Biochemist: The target is a YCII-related domain-containing protein from Bordetella: MSRYVICYQGDRDPPRQEERRLVSSLNKHAKVIEQIPGSILVDGAEAEIAAALDRLELWTFSPERSVRIRPPHKRIKQPA

The starting minibinder is: SPDVVYSPEEIEDLREQLEEIQAAGGDLIPSKLREIMELMDAYATDANAEEVADIFAEFADDPQFRRAMREFLREGGISSERFRRALLARLQ

The two are predicted to dock like this:
């Protein structure tokens, strides 16, 4: 079991019904942890995730990737 | 506050961060995409609205960033109204 990100690769938002059915399907054999339109974090077996995507175009998945976000170093306020 | 101004160095750091994230490749988890949107909101002010909108528009060719930006707009997450309009215009 590992975490994967599922991403829609189309130019527009994913079809709403298709994404809802995908999430429902994923929840049968894996755990959806978080989502926004077109991006789904799931914990499950690679084979189950691949099966959920099998007949869908433009959806891909890959292992979870971590990055560091640096907030503004300092915020300069210049009073009038 | 209309008087908040980020230095050119701070704006360049923002651009460099985004370039590093994109160059590393792969798709980001939703919570990281949200963190990047919050970073955008932290930098964007009425004074620099066009400049910051231009920077983020460069990354809109990547579907993950474009969708994240549109969702953040839809949620009303953006503090600067001038920036919100500038970003929306570039995502059309």
């Amino acid at each position: 079991m590992s975490r994967y990100v599922i991403c829609y690769q189309g130019d527009r938002d994913p079809p709403r019904q298709e994404e809802r059915r995908l999430v429902s399907s994923l929840n049968k054999h894996a755990k959806v942890i978080e989502q926004i339109p077109g991006s789904i974090l799931v914990d499950g077996a690679e084979a189950e995730i691949a099966a959920a995507l099998d007949r869908l175009e433009l959806w891909t998945f890959s292992p979870e990737r971590s990055v560091r976000i640096r907030p503004p170093h300092k915020r300069i306020k210049q009073p009038a | 506050s209309p008087d908040v101004v980020y230095s050119p160095e701070e704006i360049e750091d923002l651009r460099e961060q985004l370039e590093e994230i994109q160059a590393a490749g792969g798709d980001l988890i939703p919570s990281k995409l949200r963190e990047i949107m919050e970073l955008m909101d932290a930098y964007a002010t009425d004074a620099n609205a066009e400049e910051v909108a231009d920077i983020f528009a460069e990354f809109a060719d990547d579907p993950q960033f474009r969708r994240a930006m549109r969702e953040f707009l839809r949620e009303g997450g953006i503090s600067s109204e001038r920036f919100r309009r500038a970003l929306l215009a570039r995502l059309q």

All structures and binding outcomes here are computed predictions, not measurements.

In the first trial, how does the binder's Pro30Arg variant fare against the target?

Structural biologist: It is predicted to fare far worse. Binder Pro30, at the start of helix 2, nestles against target Glu34, Gln35, Ile36 and Ser39 through Leu41. With arginine, the binder cannot be placed reliably. A long, charged side chain probably does not fit where the compact ring sits. The starting design remains the baseline.

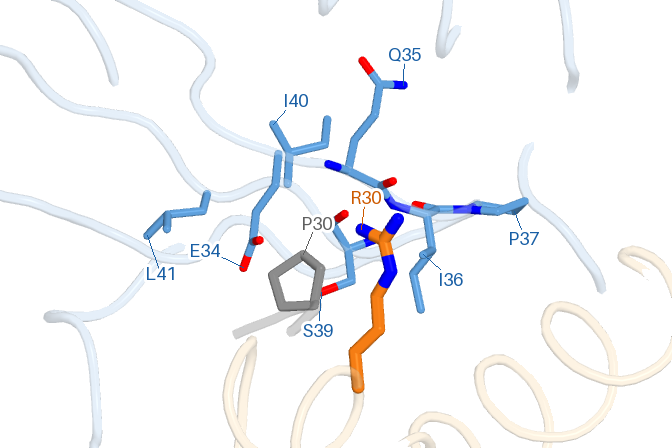
Pro30Arg overlaid on the baseline pose near target Glu34, Ile36 and Ser39, with the old side chain gray, the new one orange and target residues blue. Throughout, dashed lines are the polar contacts of just the one model drawn; some don't hold up in repeat predictions, and the text doesn't count them.

Biochemist: What verdict would you give Leu39Met?

Structural biologist: Neutral; predicted binding is flat. On binder helix 2, leucine touches target Ile69 and Pro71, while methionine keeps only Ile69. Another hydrophobic side chain seems adequate, but leucine stays.

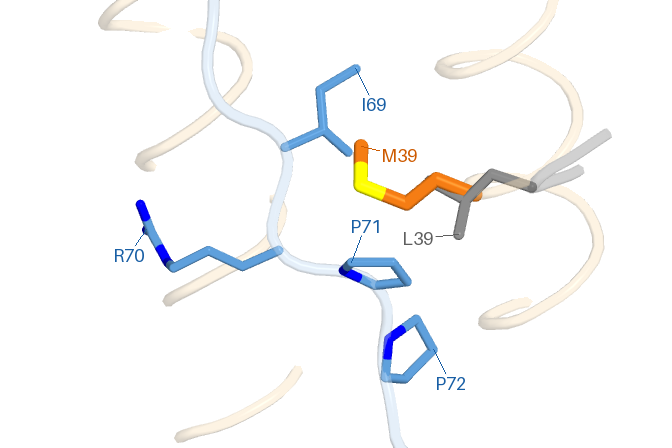
Leu39Met beside target Ile69 and Pro71.

Biochemist: What does Tyr43Trp do to the strength of the complex?

Structural biologist: Nothing notable in the prediction. Either aromatic ring on helix 2 rests against target Pro72, so the larger one apparently adds little.

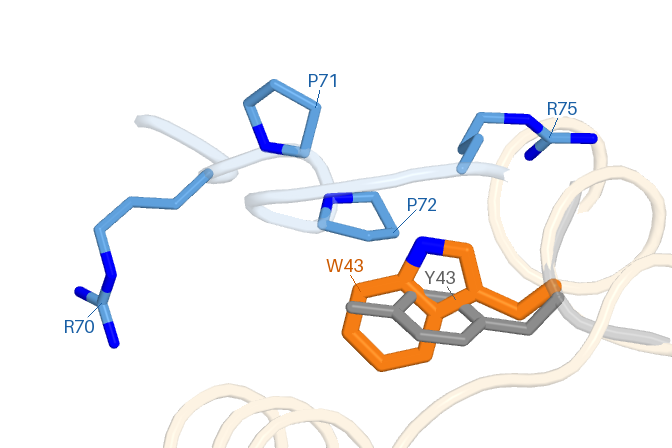
Tyr43Trp beside target Pro71 and Pro72.

Biochemist: Does Ala42Asp make the association less stable?

Structural biologist: No, it is predicted to become more stable, and Asp42 enters the baseline. This helix 2 position touches target Pro72 before and after. A negative charge may suit nearby target Lys74, but no salt bridge appears, and the contacts do not clearly explain the gain.

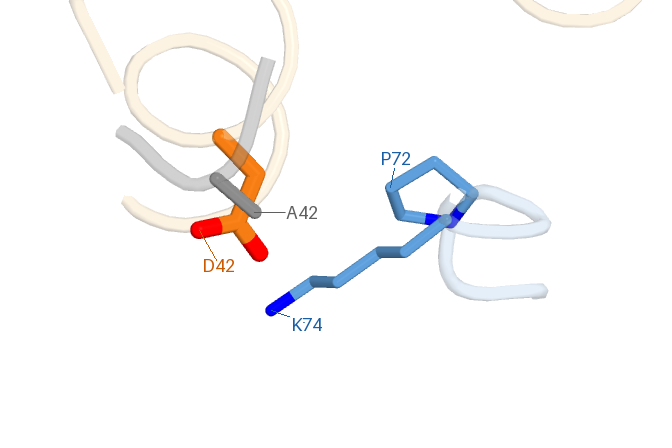
Ala42Asp near target Pro72 and Lys74.

Biochemist: How does Gly26Ser with Arg67Tyr compare with that baseline?

Structural biologist: It fares far worse in the prediction. Binder Gly26, in a loop, hydrogen-bonds through its backbone to target Arg65. Binder Arg67, on helix 4, bonds to the backbone of target Tyr8, Gly10 and Arg12 and forms a salt bridge with Asp13. The variant has no dependable binding arrangement. Losing either glycine's flexibility or arginine's polar network could be responsible.

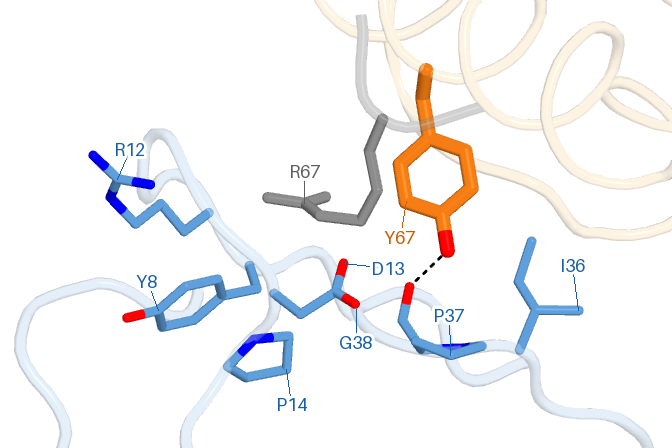
Arg67Tyr among target Tyr8, Arg12 and Asp13.

Biochemist: What is your verdict on Pro30Trp with Ile36Val?

Structural biologist: Very unfavourable; predicted binding drops steeply. In the baseline, binder Pro30 fits against target Glu34 through Ile36 and Ser39, while the binder's own Ile36, also on helix 2, touches target Ile69. The variant's placement is uncertain. I suspect tryptophan's bulk, though the trial does not separate the swaps.

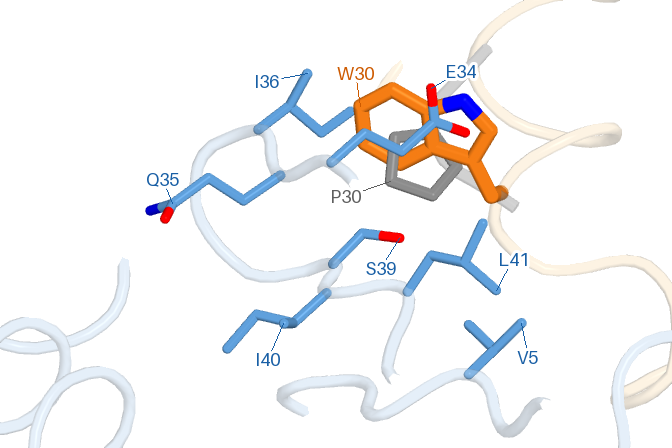
Pro30Trp overlaid on the baseline pose near target Glu34, Ile36 and Ser39.

Biochemist: What does Val5Glu do to the complex's strength?

Structural biologist: Nothing notable is predicted. Valine, in the binder's opening loop, only grazes target Arg75 and Lys77. Glutamate just brushes Arg75, probably too loosely for the opposite charges to matter.

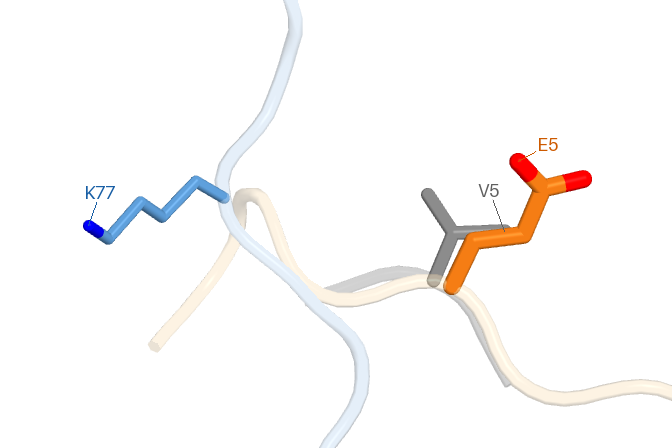
Val5Glu near target Lys77.

Biochemist: Does Pro30Asn destabilize the association?

Structural biologist: Yes, it is predicted to be far less stable. Proline's fit against target Glu34 through Ile36 and Ser39 gives way to no convincing bound position. Asparagine is modest in size, so bulk alone is an unlikely explanation. Proline's rigid, nonpolar ring may both match this surface and shape the start of the helix.

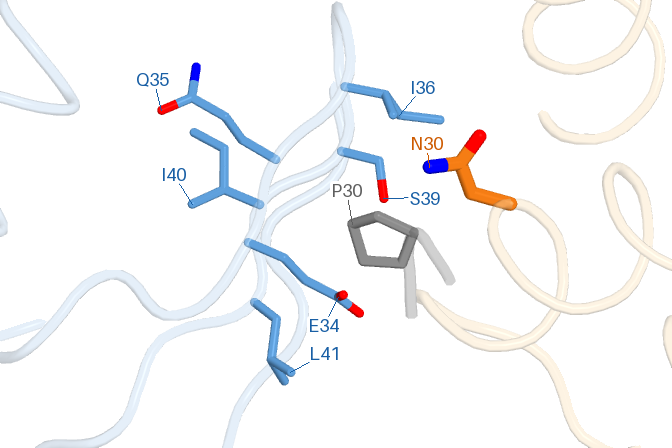
Pro30Asn overlaid on the baseline pose near target Gln35, Ile36 and Ser39.

Biochemist: How does Ile29Ser fare?

Structural biologist: It is predicted to fare better, and Ser29 joins the baseline. In the loop before helix 2, isoleucine contacts target Val5, Leu41 and Glu64; serine keeps only Leu41. Reduced contact does not itself explain a gain, but a small polar residue may relieve crowding or cap the helix.

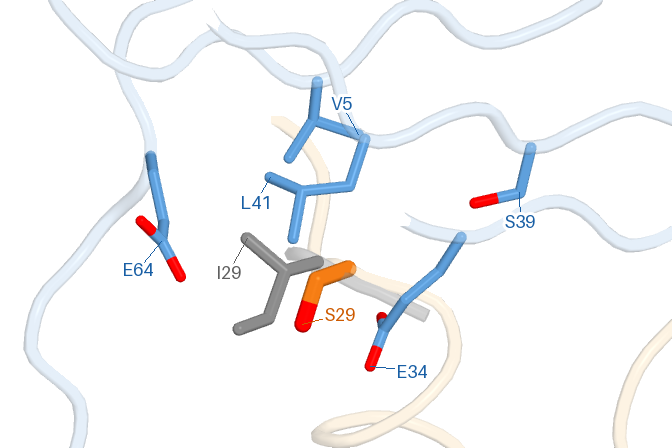
Ile29Ser near target Val5, Leu41 and Glu64.

Biochemist: What verdict does Leu28Phe get?

Structural biologist: Neutral; computed binding holds level. This loop residue keeps its backbone hydrogen bond to target Ser39, while its packing shifts from target Arg65 to Val67, apparently an even trade. Leucine stays.

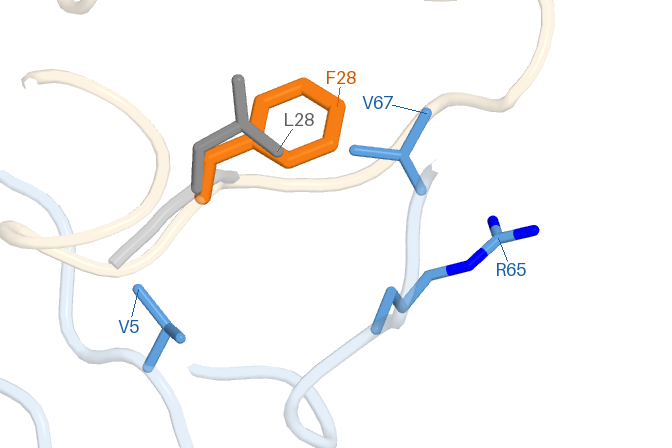
Leu28Phe beside target Arg65 and Val67.

Biochemist: And what does Leu28Ile do to the complex?

Structural biologist: It weakens the modelled complex. The backbone bond to target Ser39 survives, but contact with target Arg65 goes without the replacement phenylalanine finds. Isoleucine branches close to the backbone, which may hinder its fit here.

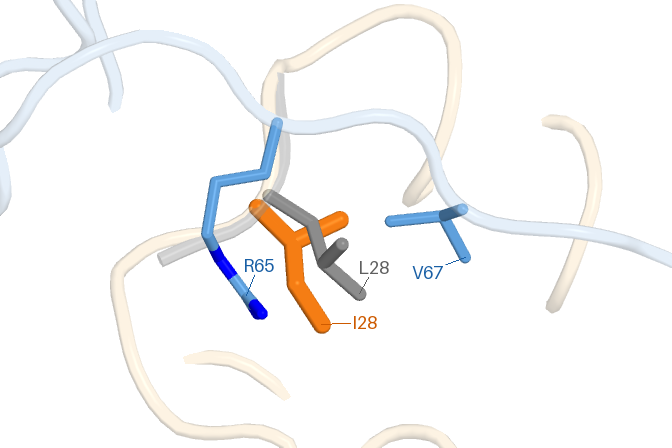
Leu28Ile beside target Arg65 and Val67.

Biochemist: Does Glu10Trp make the association less stable?

Structural biologist: No, predicted stability is about the same. This helix 1 position exchanges a salt bridge with target Arg75 for contact with target Pro72, which binder Tyr6 stops touching. The changes plausibly cancel.

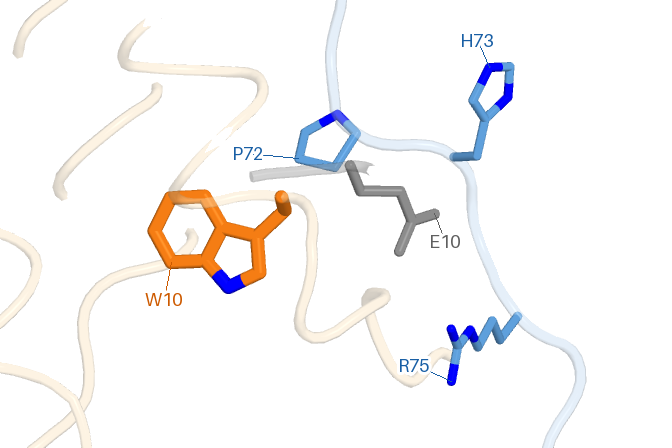
Glu10Trp near target Pro72 and Arg75.

Biochemist: How do Asp27Ala and Glu71Arg fare together?

Structural biologist: Better, by prediction, and both enter the baseline. The binder's loop residue Asp27 touches target Val5 and Cys7 and hydrogen-bonds to Gln9, Thr60 and Ser62. Alanine instead lies against target Arg65, bonding backbone to backbone, and binder Ala23 and Ala24 also engage that arginine. On helix 4, Glu71 has no lasting contact and Arg71 merely skims target Pro37. The loop's new fit may be what helps, but neither swap is tested alone.

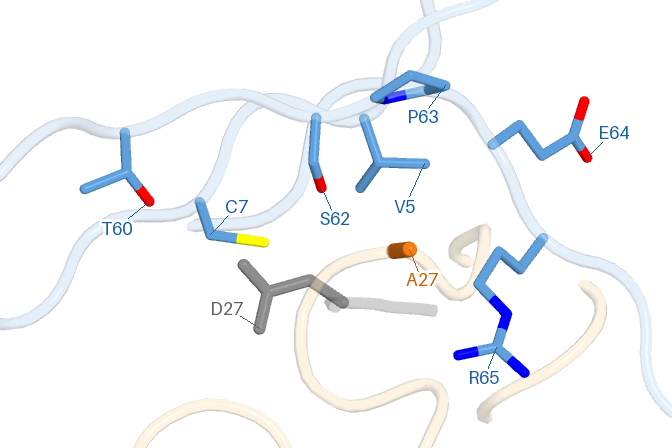
Asp27Ala among target Val5, Cys7, Ser62 and Arg65.

Biochemist: What is the verdict on Lys32Asn with Ala68Leu?

Structural biologist: Neutral; expected binding is flat. On helix 2, asparagine keeps lysine's hydrogen bond to the backbone of target Val67 but loses its packing against Val67 and Ile69. On helix 4, leucine grazes target Ile36 where alanine has no steady partner. The retained bond may be enough.

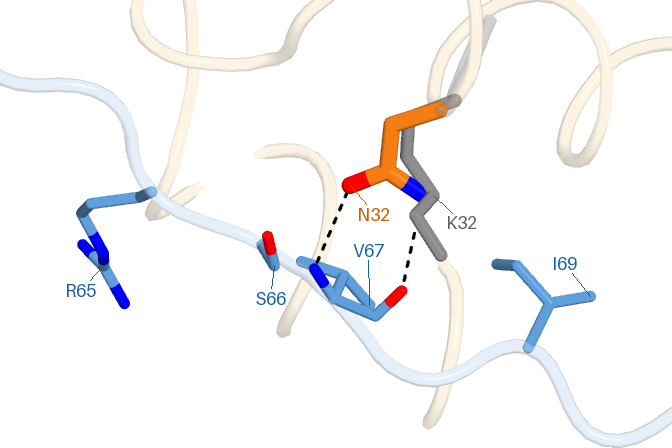
Lys32Asn beside target Val67 and Ile69.

Biochemist: What does Gln64His do to binding strength?

Structural biologist: Nothing notable is predicted. On helix 4, histidine stays against target Cys7 but loses glutamine's hydrogen bonds to the backbone of target Tyr8 and Gly38, suggesting those bonds are dispensable.

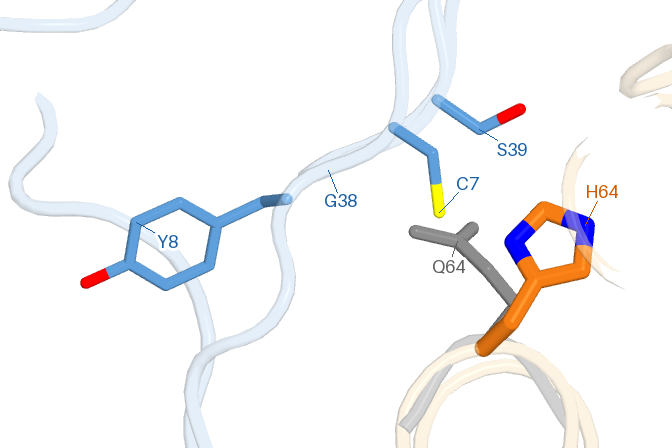
Gln64His near target Cys7, Tyr8 and Gly38.

Biochemist: Does Glu35Lys loosen the association?

Structural biologist: No, computed stability hardly moves. Glutamate on helix 2 only brushes target Ile69, and lysine finds no regular partner, so the charge here seems unimportant.

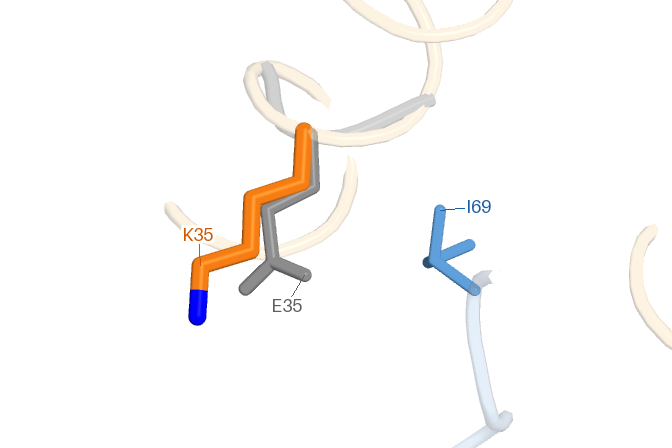
Glu35Lys near target Ile69.

Biochemist: How does Arg67His compare with the baseline?

Structural biologist: It is predicted to fare worse. Arginine hydrogen-bonds to the backbone of target Tyr8, Gly10 and Arg12 and lies against Tyr8 and Asp13. Histidine touches Arg12 and keeps only the Gly10 bond. Shorter and mostly uncharged, it probably cannot span the same backbone oxygens.

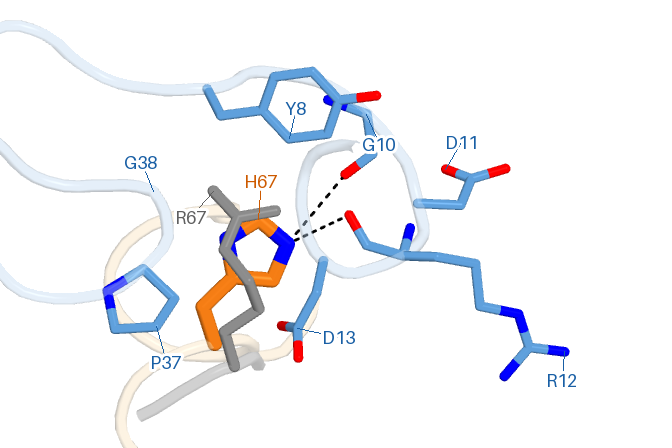
Arg67His among target Tyr8, Gly10, Arg12 and Asp13.

Biochemist: How would you judge Lys32Gln with Asp41Lys?

Structural biologist: Neutral; predicted binding is about level. Glutamine still touches target Ile69, while its hydrogen bond moves from the backbone of target Val67 to that of Arg65, apparently a workable substitute. Binder position 41, also on helix 2, has no persistent target contact with either charge.

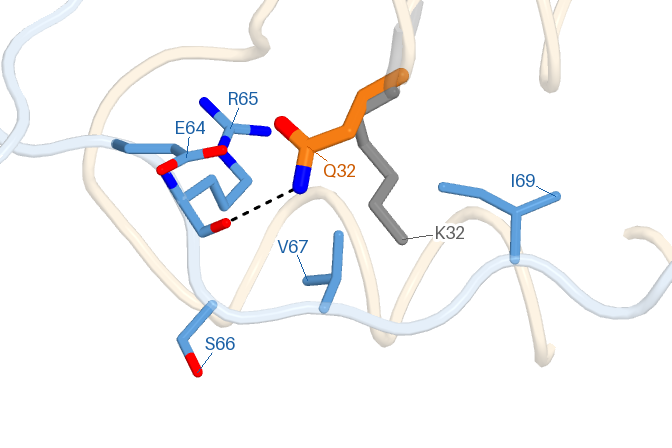
Lys32Gln beside target Arg65, Val67 and Ile69.

Biochemist: Do Asp13Gln and Arg67Trp together make the association less stable?

Structural biologist: Yes, it is predicted to be less stable. On binder helix 1, glutamine loses aspartate's faint contact with target Arg70. Tryptophan leans on target Ile36 and makes none of arginine's bonds to the target backbone. That loss is the likelier cause, given Arg67His, though these swaps are not separated.

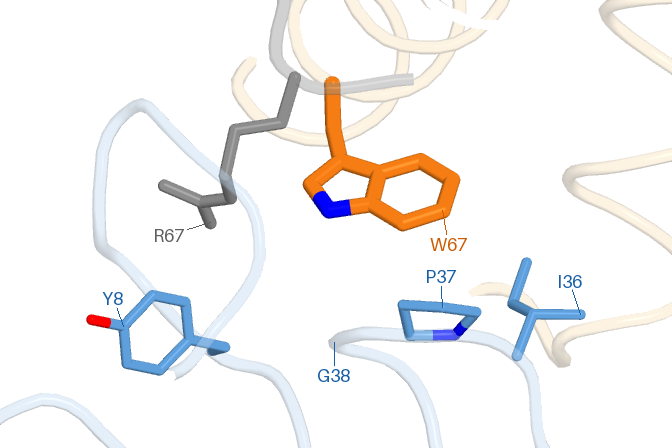
Arg67Trp near target Tyr8 and Ile36, with the baseline binder overlaid on the variant's pose.

Biochemist: Which design comes out best overall?

Structural biologist: The one carrying Asp27Ala, Ile29Ser, Ala42Asp and Glu71Arg. It is predicted to bind far better than the start, with a confidently modelled interface. Its sequence is: SPDVVYSPEEIEDLREQLEEIQAAGGALSPSKLREIMELMDDYATDANAEEVADIFAEFADDPQFRRAMRRFLREGGISSERFRRALLARLQ

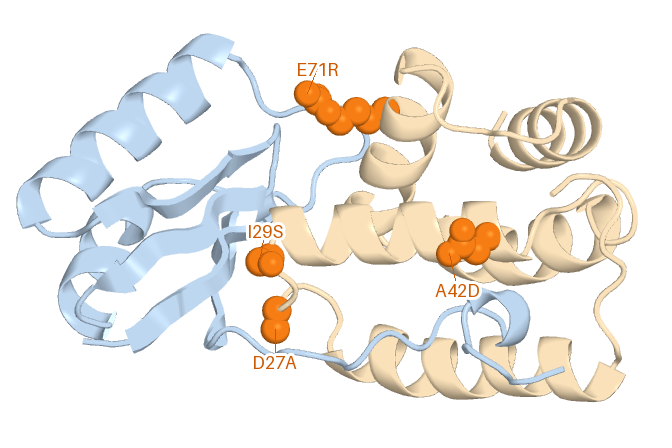
The whole final complex, with the target pale blue, the binder pale orange and side chains that differ from the start as orange spheres.

Biochemist: So what does this target want from a binder?

Structural biologist: The predictions favour proline at binder position 30, against target Glu34 through Ile36 and Ser39, and arginine at 67, reaching the backbone of target Tyr8, Gly10 and Arg12. Every variant replacing either ranks lower.

In the binder's loop, they favour small, polar serine at 29, leucine or phenylalanine at 28, and alanine at 27 beside target Arg65, though that alanine is only assessed together with binder Arg71. Along helix 2, they prefer aspartate to alanine at 42. They accept a hydrogen-bond donor at 32, a hydrophobic side chain at 39 against target Ile69, and an aromatic ring at 43 against target Pro72.

Charge changes at peripheral binder positions 5, 35 and 41 bring no predicted benefit. The swaps to avoid, on these predictions, are isoleucine at 28, a ring in place of Arg67, and anything that gives up Pro30.